Optimisation of an antibody Fv against the recombination protein RecO

The target was the DNA recombination and repair protein RecO from Staphylococcaceae, of which the sequence used may be a single domain. The binder was an antibody Fv, a paired VH and VL. Structures and binding effects alike were computed, never measured; plausible as they may be, they remain predictions.

Target sequence: MRQKGIIIKAVDYGESDKIITILNEHGAKVPLMARRAKKVKTGLQAQTQLFVYGLFIYNKWRGMGTLNSVDVISQHYKLQMDLYVRQLCVSGS

Starting design: VH: QVQLQQPGTDLVKPGASVKLSCKASGYTFTPLQMHWVKQRPGQGLEWIGNIDPDDGETNQNEKFKNKATLTVDKSSSTAYMHLSSLTSEDSAVYYCAIQEFKDEYWGQGTTLTVSS VL: DIVMTQSQKFMSTSVGDRVSVTCKASQNIDDGVAWYQQKPGQSPKALIYSANTRASGVPDRFTGSGSGTDFTLTISDVQSEDLTEYFCEQIDSSPYTFGGGTKLEIK

The two are predicted to dock like this:
């Protein structure tokens, strides 16, 4: 699965992993498990930070995917922040 | 070792309510979504919804929005599903489930019987 | 809601055979299918997710294939413990929905 999105949530899981949530171009929230995202040699530390905009490559699972890689487009995307705020207001949270 | 502990059976009367529990251990509870699934004999499996234990946000099947309320207790690592206004159609096995990477873990299920 | 159809409720096979369980989605779900095995009295066990990725510890004789609307779980070299029930689930979009199940029986 390949989707453009912006990371709107990132939390640690265990010693080395992260769970990120991306907001995709269709306004859907997609939670992703990023294995070893905190390890330097995976190259995912910068790519899984909050508000990273890019192309997310992942395997689907029920509600949560497993992140394979991120092709980063922008690490600080202010226009996507405006879209993110608008989507949250529409979704009622 | 990931474990999801559910009570084996519960017997209740029509019109009552019940709170089903799912106690988690062996993993970090707060970042993983807890899913609930209903299985009736001969009618297959139905996804009820999930809850993010970090902020309590839920995503529920519209069919169950007026039947099931999902909650968590972070301090006990326990997820709950409250079922209201019980009828015989609510008699089923109810599972909780999580995903951790390429692994999916299911509770053993609670068999709920709604009978007068 | 996306309807998942398993057209065969029962299939007969023999130990050592190759059998394929099919599942059809009512709309395009890309690779958004998972496959489950369920033995009597037990909870479902995930076999395949993302159409073709085996879950941890699942034997190589279980393979998933397909994309879009037509999906297949293939069991090569069927073992006696494989003679049980199989479900597909669409995991593309909420609400997630299951197929009606296919029971494999010995012939």
């Amino acid at each position: 699965m390949r989707q453009k999105g912006i990371i709107i949530k990132a939390v640690d899981y265990g010693e080395s992993d992260k769970i990120i949530t991306i907001l995709n171009e269709h306004g859907a929230k997609v939670p992703l498990m990023a294995r070893r995202a905190k390890k330097v040699k995976t190259g995912l530390q910068a790519q899984t930070q909050l508000f990273v905009y890019g192309l997310f490559i992942y395997n689907k699972w029920r509600g949560m995917g497993t992140l394979n890689s991120v092709d980063v487009i922008s690490q600080h995307y202010k226009l996507q922040m405006d879209l993110y705020v608008r989507q949250l207001c529409v979704s009622g949270s | 070792q990931v474990q999801l502990q559910q009570p084996g059976t519960d017997l209740v009367k029509p019109g009552a309510s019940v709170k089903l529990s799912c106690k988690a251990s062996g993993y970090t509870f707060t970042p993983l979504q807890m899913h609930w699934v209903k299985q009736r004999p001969g009618q297959g499996l139905e996804w009820i919804g999930n809850i993010d234990p970090d902020d309590g946000e839920t995503n529920q099947n519209e069919k169950f929005k007026n039947k099931a309320t999902l909650t968590v207790d972070k301090s006990s690592s326990t997820a709950y599903m409250h079922l209201s206004s019980l009828t015989s159609e609510d008699s089923a096995v109810y599972y909780c489930a999580i995903q951790e990477f390429k692994d999916e873990y299911w509770g053993q299920g609670t068999t709920l019987t709604v009978s007068s | 809601d996306i309807v998942m159809t398993q057209s065969q409720k029962f299939m007969s096979t023999s130990v050592g055979d190759r059998v394929s369980v099919t599942c059809k989605a009512s709309q395009n779900i890309d690779d958004g299918v998972a496959w489950y095995q369920q033995k009597p009295g037990q909870s479902p066990k995930a076999l395949i997710y993302s159409a073709n990725t085996r879950a941890s510890g699942v034997p190589d004789r279980f393979t998933g294939s397909g994309s879009g609307t037509d999906f297949t779980l293939t069991i090569s070299d069927v073992q006696s413990e494989d003679l049980t029930e199989y479900f597909c689930e669409q995991i593309d979009s909420s609400p997630y929905t299951f197929g009606g199940g296919t029971k494999l029986e010995i012939k």

Residues were numbered sequentially along each chain. The target site consisted mainly of strands, with R35, R62 and G63 in loops. It mixed greasy and aromatic side chains (Y13, I19, M33, W61, M64) with basic ones (K9, K60, R62). In the starting model, CDR-H1 of VH lay against target Y13 and I19, the acidic D52 and D54 of CDR-H2 paired with target K9, and CDR-H3 reached target W61. VL covered target K60, W61 and R62. This design was the first reference, and a candidate replaced the reference only if it was predicted to bind better.

1. The first candidate combined VH F101->Q and VL D30->F. F101, in CDR-H3, had packed against target M33 and R35, while D30, in CDR-L1, made only marginal contact with target M1. The candidate was predicted to bind about as well as the reference, which was kept. Q101 still lay against target R35 and gained a hydrogen bond to it through its own backbone, which may have offset the lost M33 contact. F30 found no lasting partner.

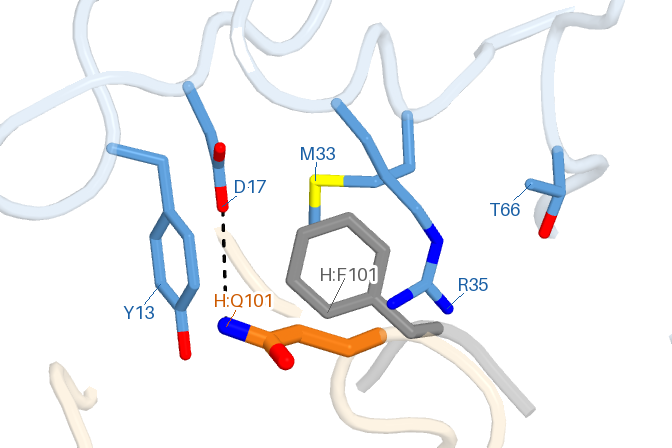
Close-up of VH F101->Q, with the old side chain in gray, the new one in orange and target residues Y13, D17, M33, R35 and T66 in blue. The close-ups each come from a single predicted structure, whose polar contacts are dashed; the text goes by what most predictions agree on, which may be fewer bonds.

2. Here the mutations were VH L32->R and VL S50->T. L32, in CDR-H1, had sat among target Y13, I19 and M64; S50, in CDR-L2, had hydrogen-bonded to the backbone of target K60. The candidate was expected to be a weaker binder. Its modelled pose was too uncertain to show new contacts. A likely reason is that arginine brought a positive charge into a greasy contact, although the effect of S50->T was not separated.

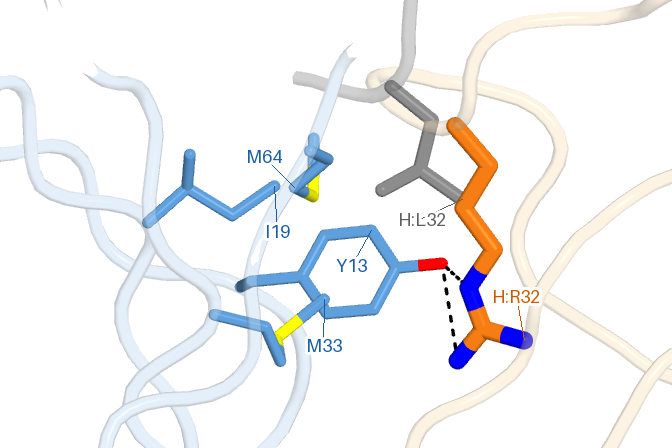
Close-up of VH L32->R with target residues Y13, I19, M33 and M64.

3. VH L32->Y was next paired with VH Q99->F. L32 had the greasy contacts just described, and Q99, in CDR-H3, had packed against target W61. In silico, this candidate underperformed the reference. No dependable placement was obtained for either new side chain. Both mutations introduced bulky aromatic rings, which may have fitted poorly in space occupied by smaller residues, but the two could not be told apart.

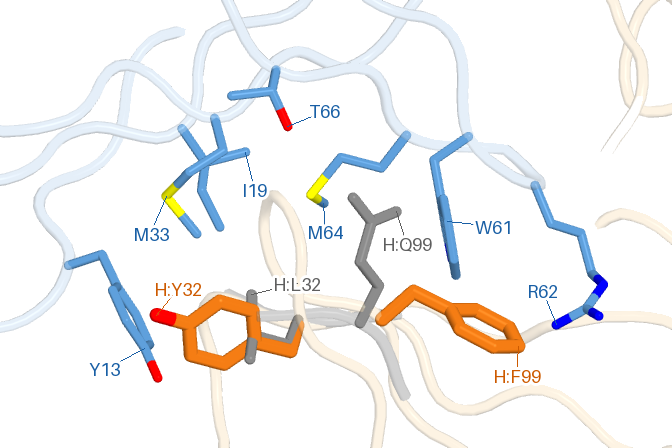
Close-up of VH L32->Y and Q99->F, the variant laid onto the earlier design's pose, with target residues Y13, I19, M33, W61, R62, M64 and T66.

4. This candidate carried VH E104->V and VL D31->V. E104, in CDR-H3, had packed against and hydrogen-bonded to target W61, and had formed a salt bridge with target R62. D31, in CDR-L1, had only brushed target M1 and K60. Weaker binding than the reference was predicted, and the new interface could not be modelled with confidence. Valine is nonpolar and could replace neither polar contact of E104, which probably contributed.

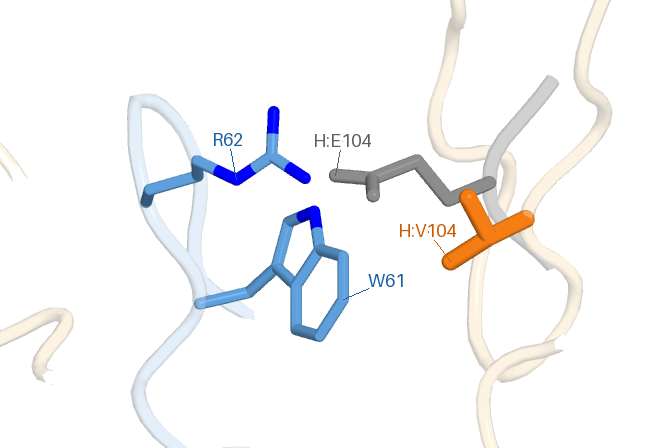
Close-up of VH E104->V with target residues W61 and R62.

5. Two VL mutations, D31->Y and E89->Y, were tried together. D31 was the peripheral CDR-L1 residue, whereas E89, in CDR-L3, had packed against target R62 and formed a salt bridge with it. The candidate was predicted to bind worse, again without a reliable pose. Tyrosine carries no negative charge to pair with the arginine, so the loss of E89 is a reasonable suspect, though D31->Y may have shared in the effect.

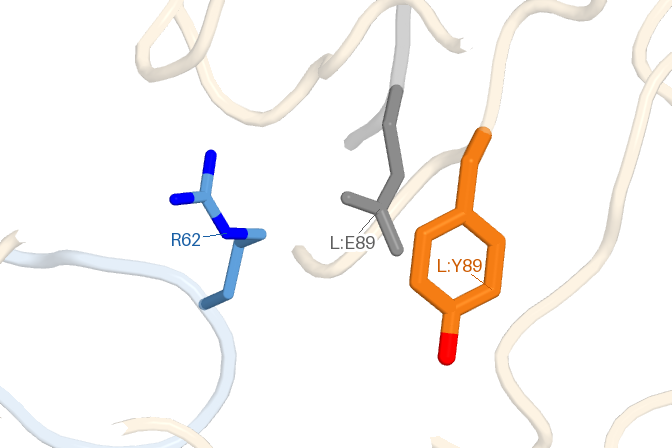
Close-up of VL E89->Y with target residue R62.

6. VH T28->V and VL I29->F followed. T28, in CDR-H1, had packed against target Y13; I29, in CDR-L1, had no lasting contact with the target. The reference was expected to remain the stronger binder. The new positions were not resolved with any certainty, and the original contacts do not explain the result: valine is close to threonine in size, and I29 had been idle at the interface.

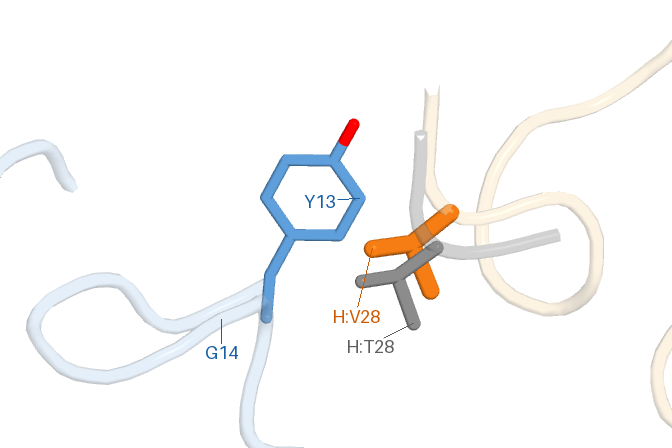
Close-up of VH T28->V with target residues Y13 and G14.

7. The mutations in this candidate were VH L32->P and VL D92->Y. L32 had packed against target Y13, I19 and M64, and D92, in CDR-L3, had formed a salt bridge with target K60. Predicted binding was weaker than that of the reference, and the model offered no trustworthy new contacts. Proline is smaller and more rigid than leucine, and tyrosine lacks the charge that had paired with K60; either change could have been responsible.

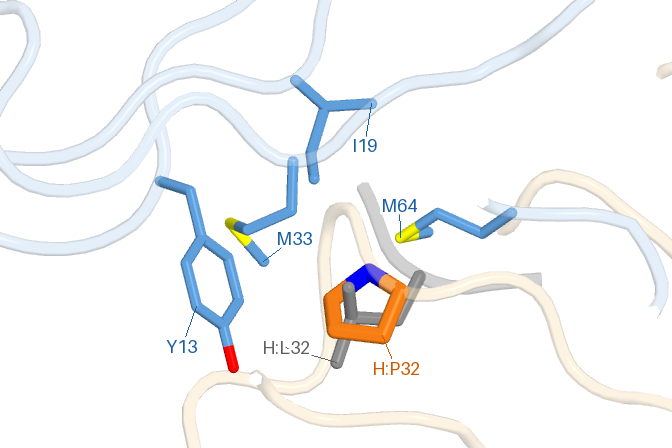
Close-up of VH L32->P with target residues Y13, I19, M33 and M64.

8. VL D92->Q was combined with VL Y96->K, both in CDR-L3. D92 had paired with target K60, and Y96 had packed against target R62 and G63. The candidate was predicted to bind more weakly, with its pose left unsettled. Charge offers one explanation for both positions: glutamine removed a negative group facing a lysine, and lysine added a positive one beside an arginine.

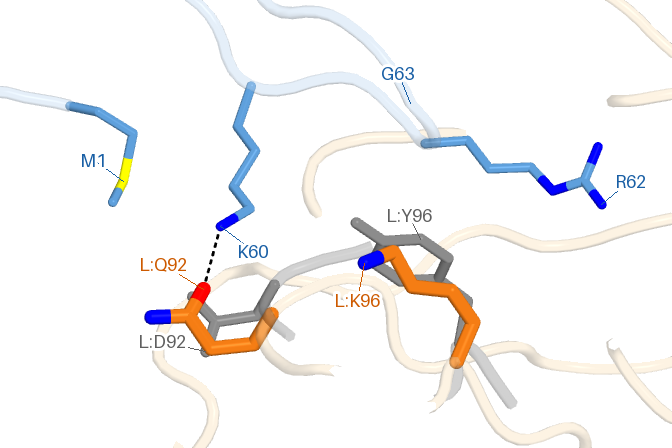
Close-up of VL D92->Q and Y96->K with target residues M1, K60, R62 and G63.

9. VH Q99->N and VL I91->V were both modest changes in size. Q99 had packed against target W61, and I91, in CDR-L3, against target K60, W61 and R62. Predicted binding was essentially unchanged, and the reference stood. N99 and V91 kept all of these contacts, as might be expected when a side chain is shortened slightly without changing its character.

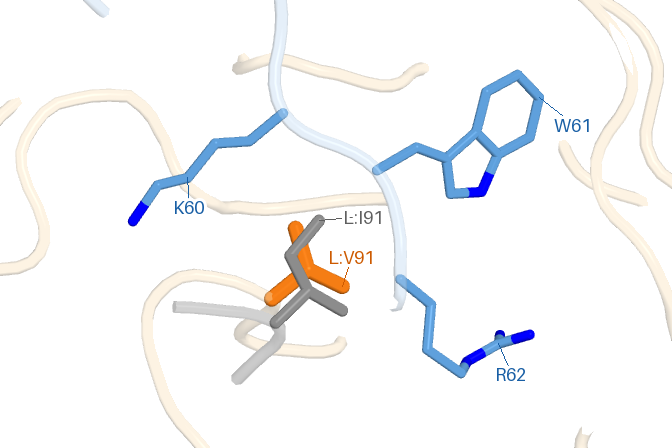
Close-up of VL I91->V with target residues K60, W61 and R62.

10. Next came VH T28->E and VL Y49->T. T28 had packed against target Y13, and Y49, a framework residue, against target W61. In silico the candidate was level with the reference. E28 stayed against Y13 and its side chain gained a hydrogen bond to the backbone of target G14, while T49 still touched W61. Elsewhere, VH Q99 gained a hydrogen bond to the backbone of target R62 and VH F101 lost target M33. These gains and losses may have roughly cancelled.

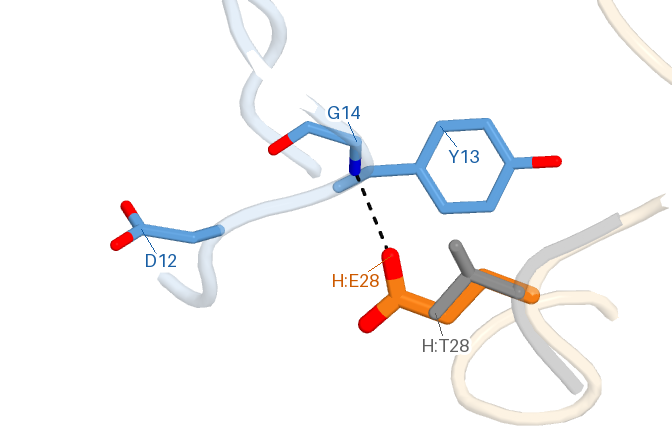
Close-up of VH T28->E with target residues D12, Y13 and G14.

11. Two VH mutations, P31->E and E104->D, were made together. P31, in CDR-H1, had packed against target Y13 and I19; E104 had bridged target W61 and R62. The candidate was expected to bind less tightly than the reference, and its pose could not be relied on. Glutamate placed a charge where the contacts had been greasy, and aspartate, though still acidic, is shorter than glutamate. Either could have been at fault.

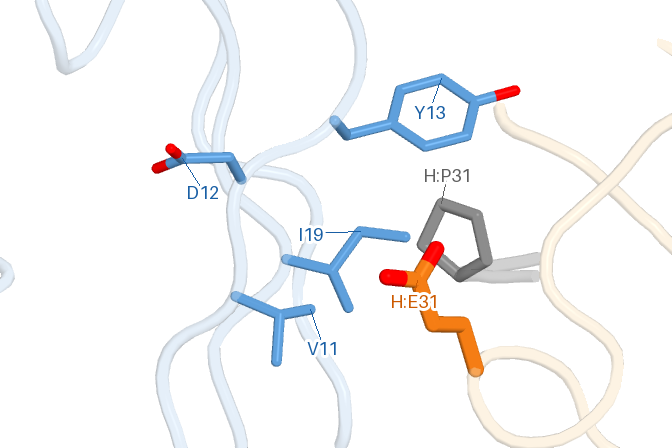
Close-up of VH P31->E with target residues V11, D12, Y13 and I19.

12. This candidate joined VH D54->N to VL I91->L. D54 had formed a salt bridge with target K9, and I91 had packed against target K60, W61 and R62. No clear change in binding was predicted. N54 held no lasting contact, but VH D52 still paired with K9, which may have limited the cost. L91 kept the contacts of isoleucine, and VH W47 newly packed against R62.

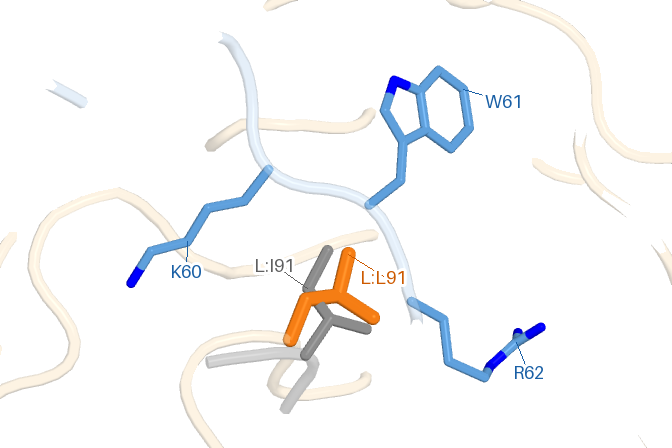
Close-up of VL I91->L with target residues K60, W61 and R62.

13. VH E104->P was tested with VL D31->Y. E104 had held target W61 and R62, while D31 had made only slight contact with target M1 and K60. The candidate underperformed in silico, and no firm pose emerged. Proline, like valine, offers no polar side-chain group to replace those of glutamate, although D31->Y was again an unseparated partner.

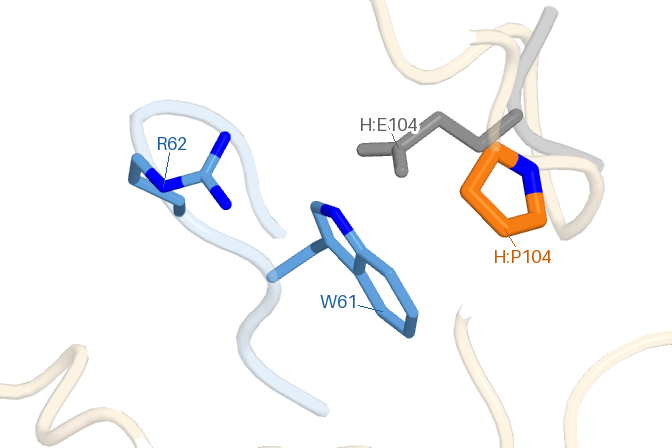
Close-up of VH E104->P with target residues W61 and R62.

14. The mutations were VH P31->L and VL I91->V. P31 had packed against target Y13 and I19, and I91 against target K60, W61 and R62. This candidate was predicted to bind more tightly than the reference and replaced it, so both mutations were carried forward. L31 packed against target V11 and Y13, and V91 kept W61 and R62. VH Q99 also reached target M33, VH F101 reached Y13 and VL Y36 hydrogen-bonded to W61, while VH D52 lost its salt bridge with K9. Since I91->V had made little difference alongside Q99->N, the greasy L31 was the likelier source of the gain, though this was not isolated.

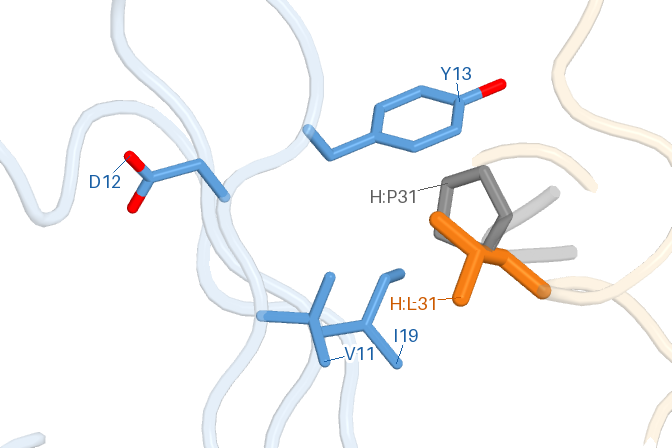
Close-up of VH P31->L with target residues V11, D12, Y13 and I19.

15. On this new reference, VH E104->Q was paired with VL N52->S. E104 still packed against and hydrogen-bonded to target W61 and paired with target R62; N52, in CDR-L2, had no lasting contact. The candidate was predicted to bind about equally well, and the reference stayed in place. Q104 kept only its packing on W61, and S52 touched nothing steadily. VH H35 gained W61 and VH W47 gained R62, whereas VH Q99 lost target M33, VL Y36 its hydrogen bond to R62 and VL A46 its contact with W61. The neutral but polar glutamine was apparently tolerated.

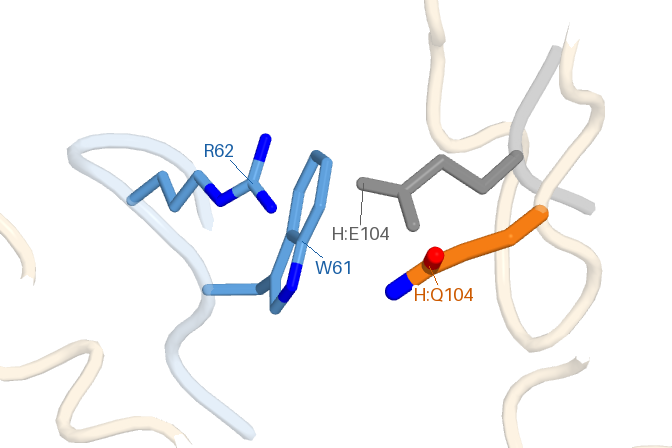
Close-up of VH E104->Q with target residues W61 and R62.

16. VH E104->Q was then combined with VL A55->L. E104 had the same contacts with target W61 and R62, and A55, in CDR-L2, had none that lasted. The candidate was predicted to bind far better than the reference and took its place. Q104 again packed against W61, and the other contacts shifted as in the preceding candidate, except that VH H35 also hydrogen-bonded to R62. E104->Q had brought no such gain beside N52->S, so the companion mutation appeared to matter. Yet L55 made no lasting contact itself, and the contacts do not explain the size of the improvement.

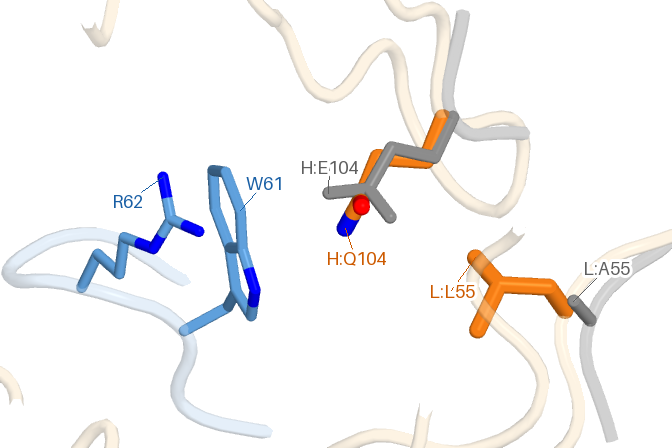
Close-up of VH E104->Q and VL A55->L with target residues W61 and R62.

The best design overall was therefore the last candidate, which differed from the start by P31->L and E104->Q in VH and by A55->L and I91->V in VL. It was predicted to bind far better than the starting design, with moderate confidence in its modelled interface.

Final design: VH: QVQLQQPGTDLVKPGASVKLSCKASGYTFTLLQMHWVKQRPGQGLEWIGNIDPDDGETNQNEKFKNKATLTVDKSSSTAYMHLSSLTSEDSAVYYCAIQEFKDQYWGQGTTLTVSS VL: DIVMTQSQKFMSTSVGDRVSVTCKASQNIDDGVAWYQQKPGQSPKALIYSANTRLSGVPDRFTGSGSGTDFTLTISDVQSEDLTEYFCEQVDSSPYTFGGGTKLEIK

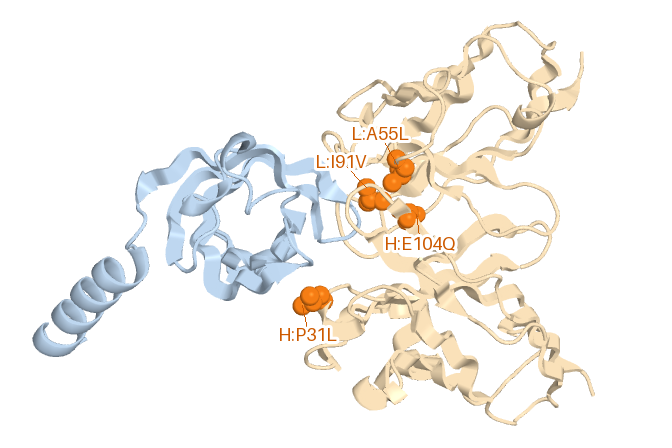
The whole final complex, with the target in pale blue, the binder in pale orange and the side chains that differ from the start as orange spheres.

Taken together, the predictions favor a binder that meets this target with greasy side chains on one flank and well-placed polar or acidic ones on the other. In CDR-H1, VH position 31 favored leucine against target V11 and Y13, and glutamate there is best avoided. Leucine is the safest choice at VH 32, since arginine, tyrosine and proline all accompanied weaker predicted binding, though never alone. At VH 104, beside target W61 and R62, glutamine was the one replacement that did not coincide with a loss; valine, proline and aspartate did, each with a partner. In VL, the predictions favor keeping acidic residues at 89 and 92, facing R62 and K60, and avoiding a lysine at 96. Position 91 needs only a medium-sized greasy residue, as isoleucine, leucine and valine all served. VH 54 and 101 and VL 49 tolerated change in the pairs tried, so they appear less critical. Leucine at VL 55 is worth keeping, although its benefit was neither isolated nor explained.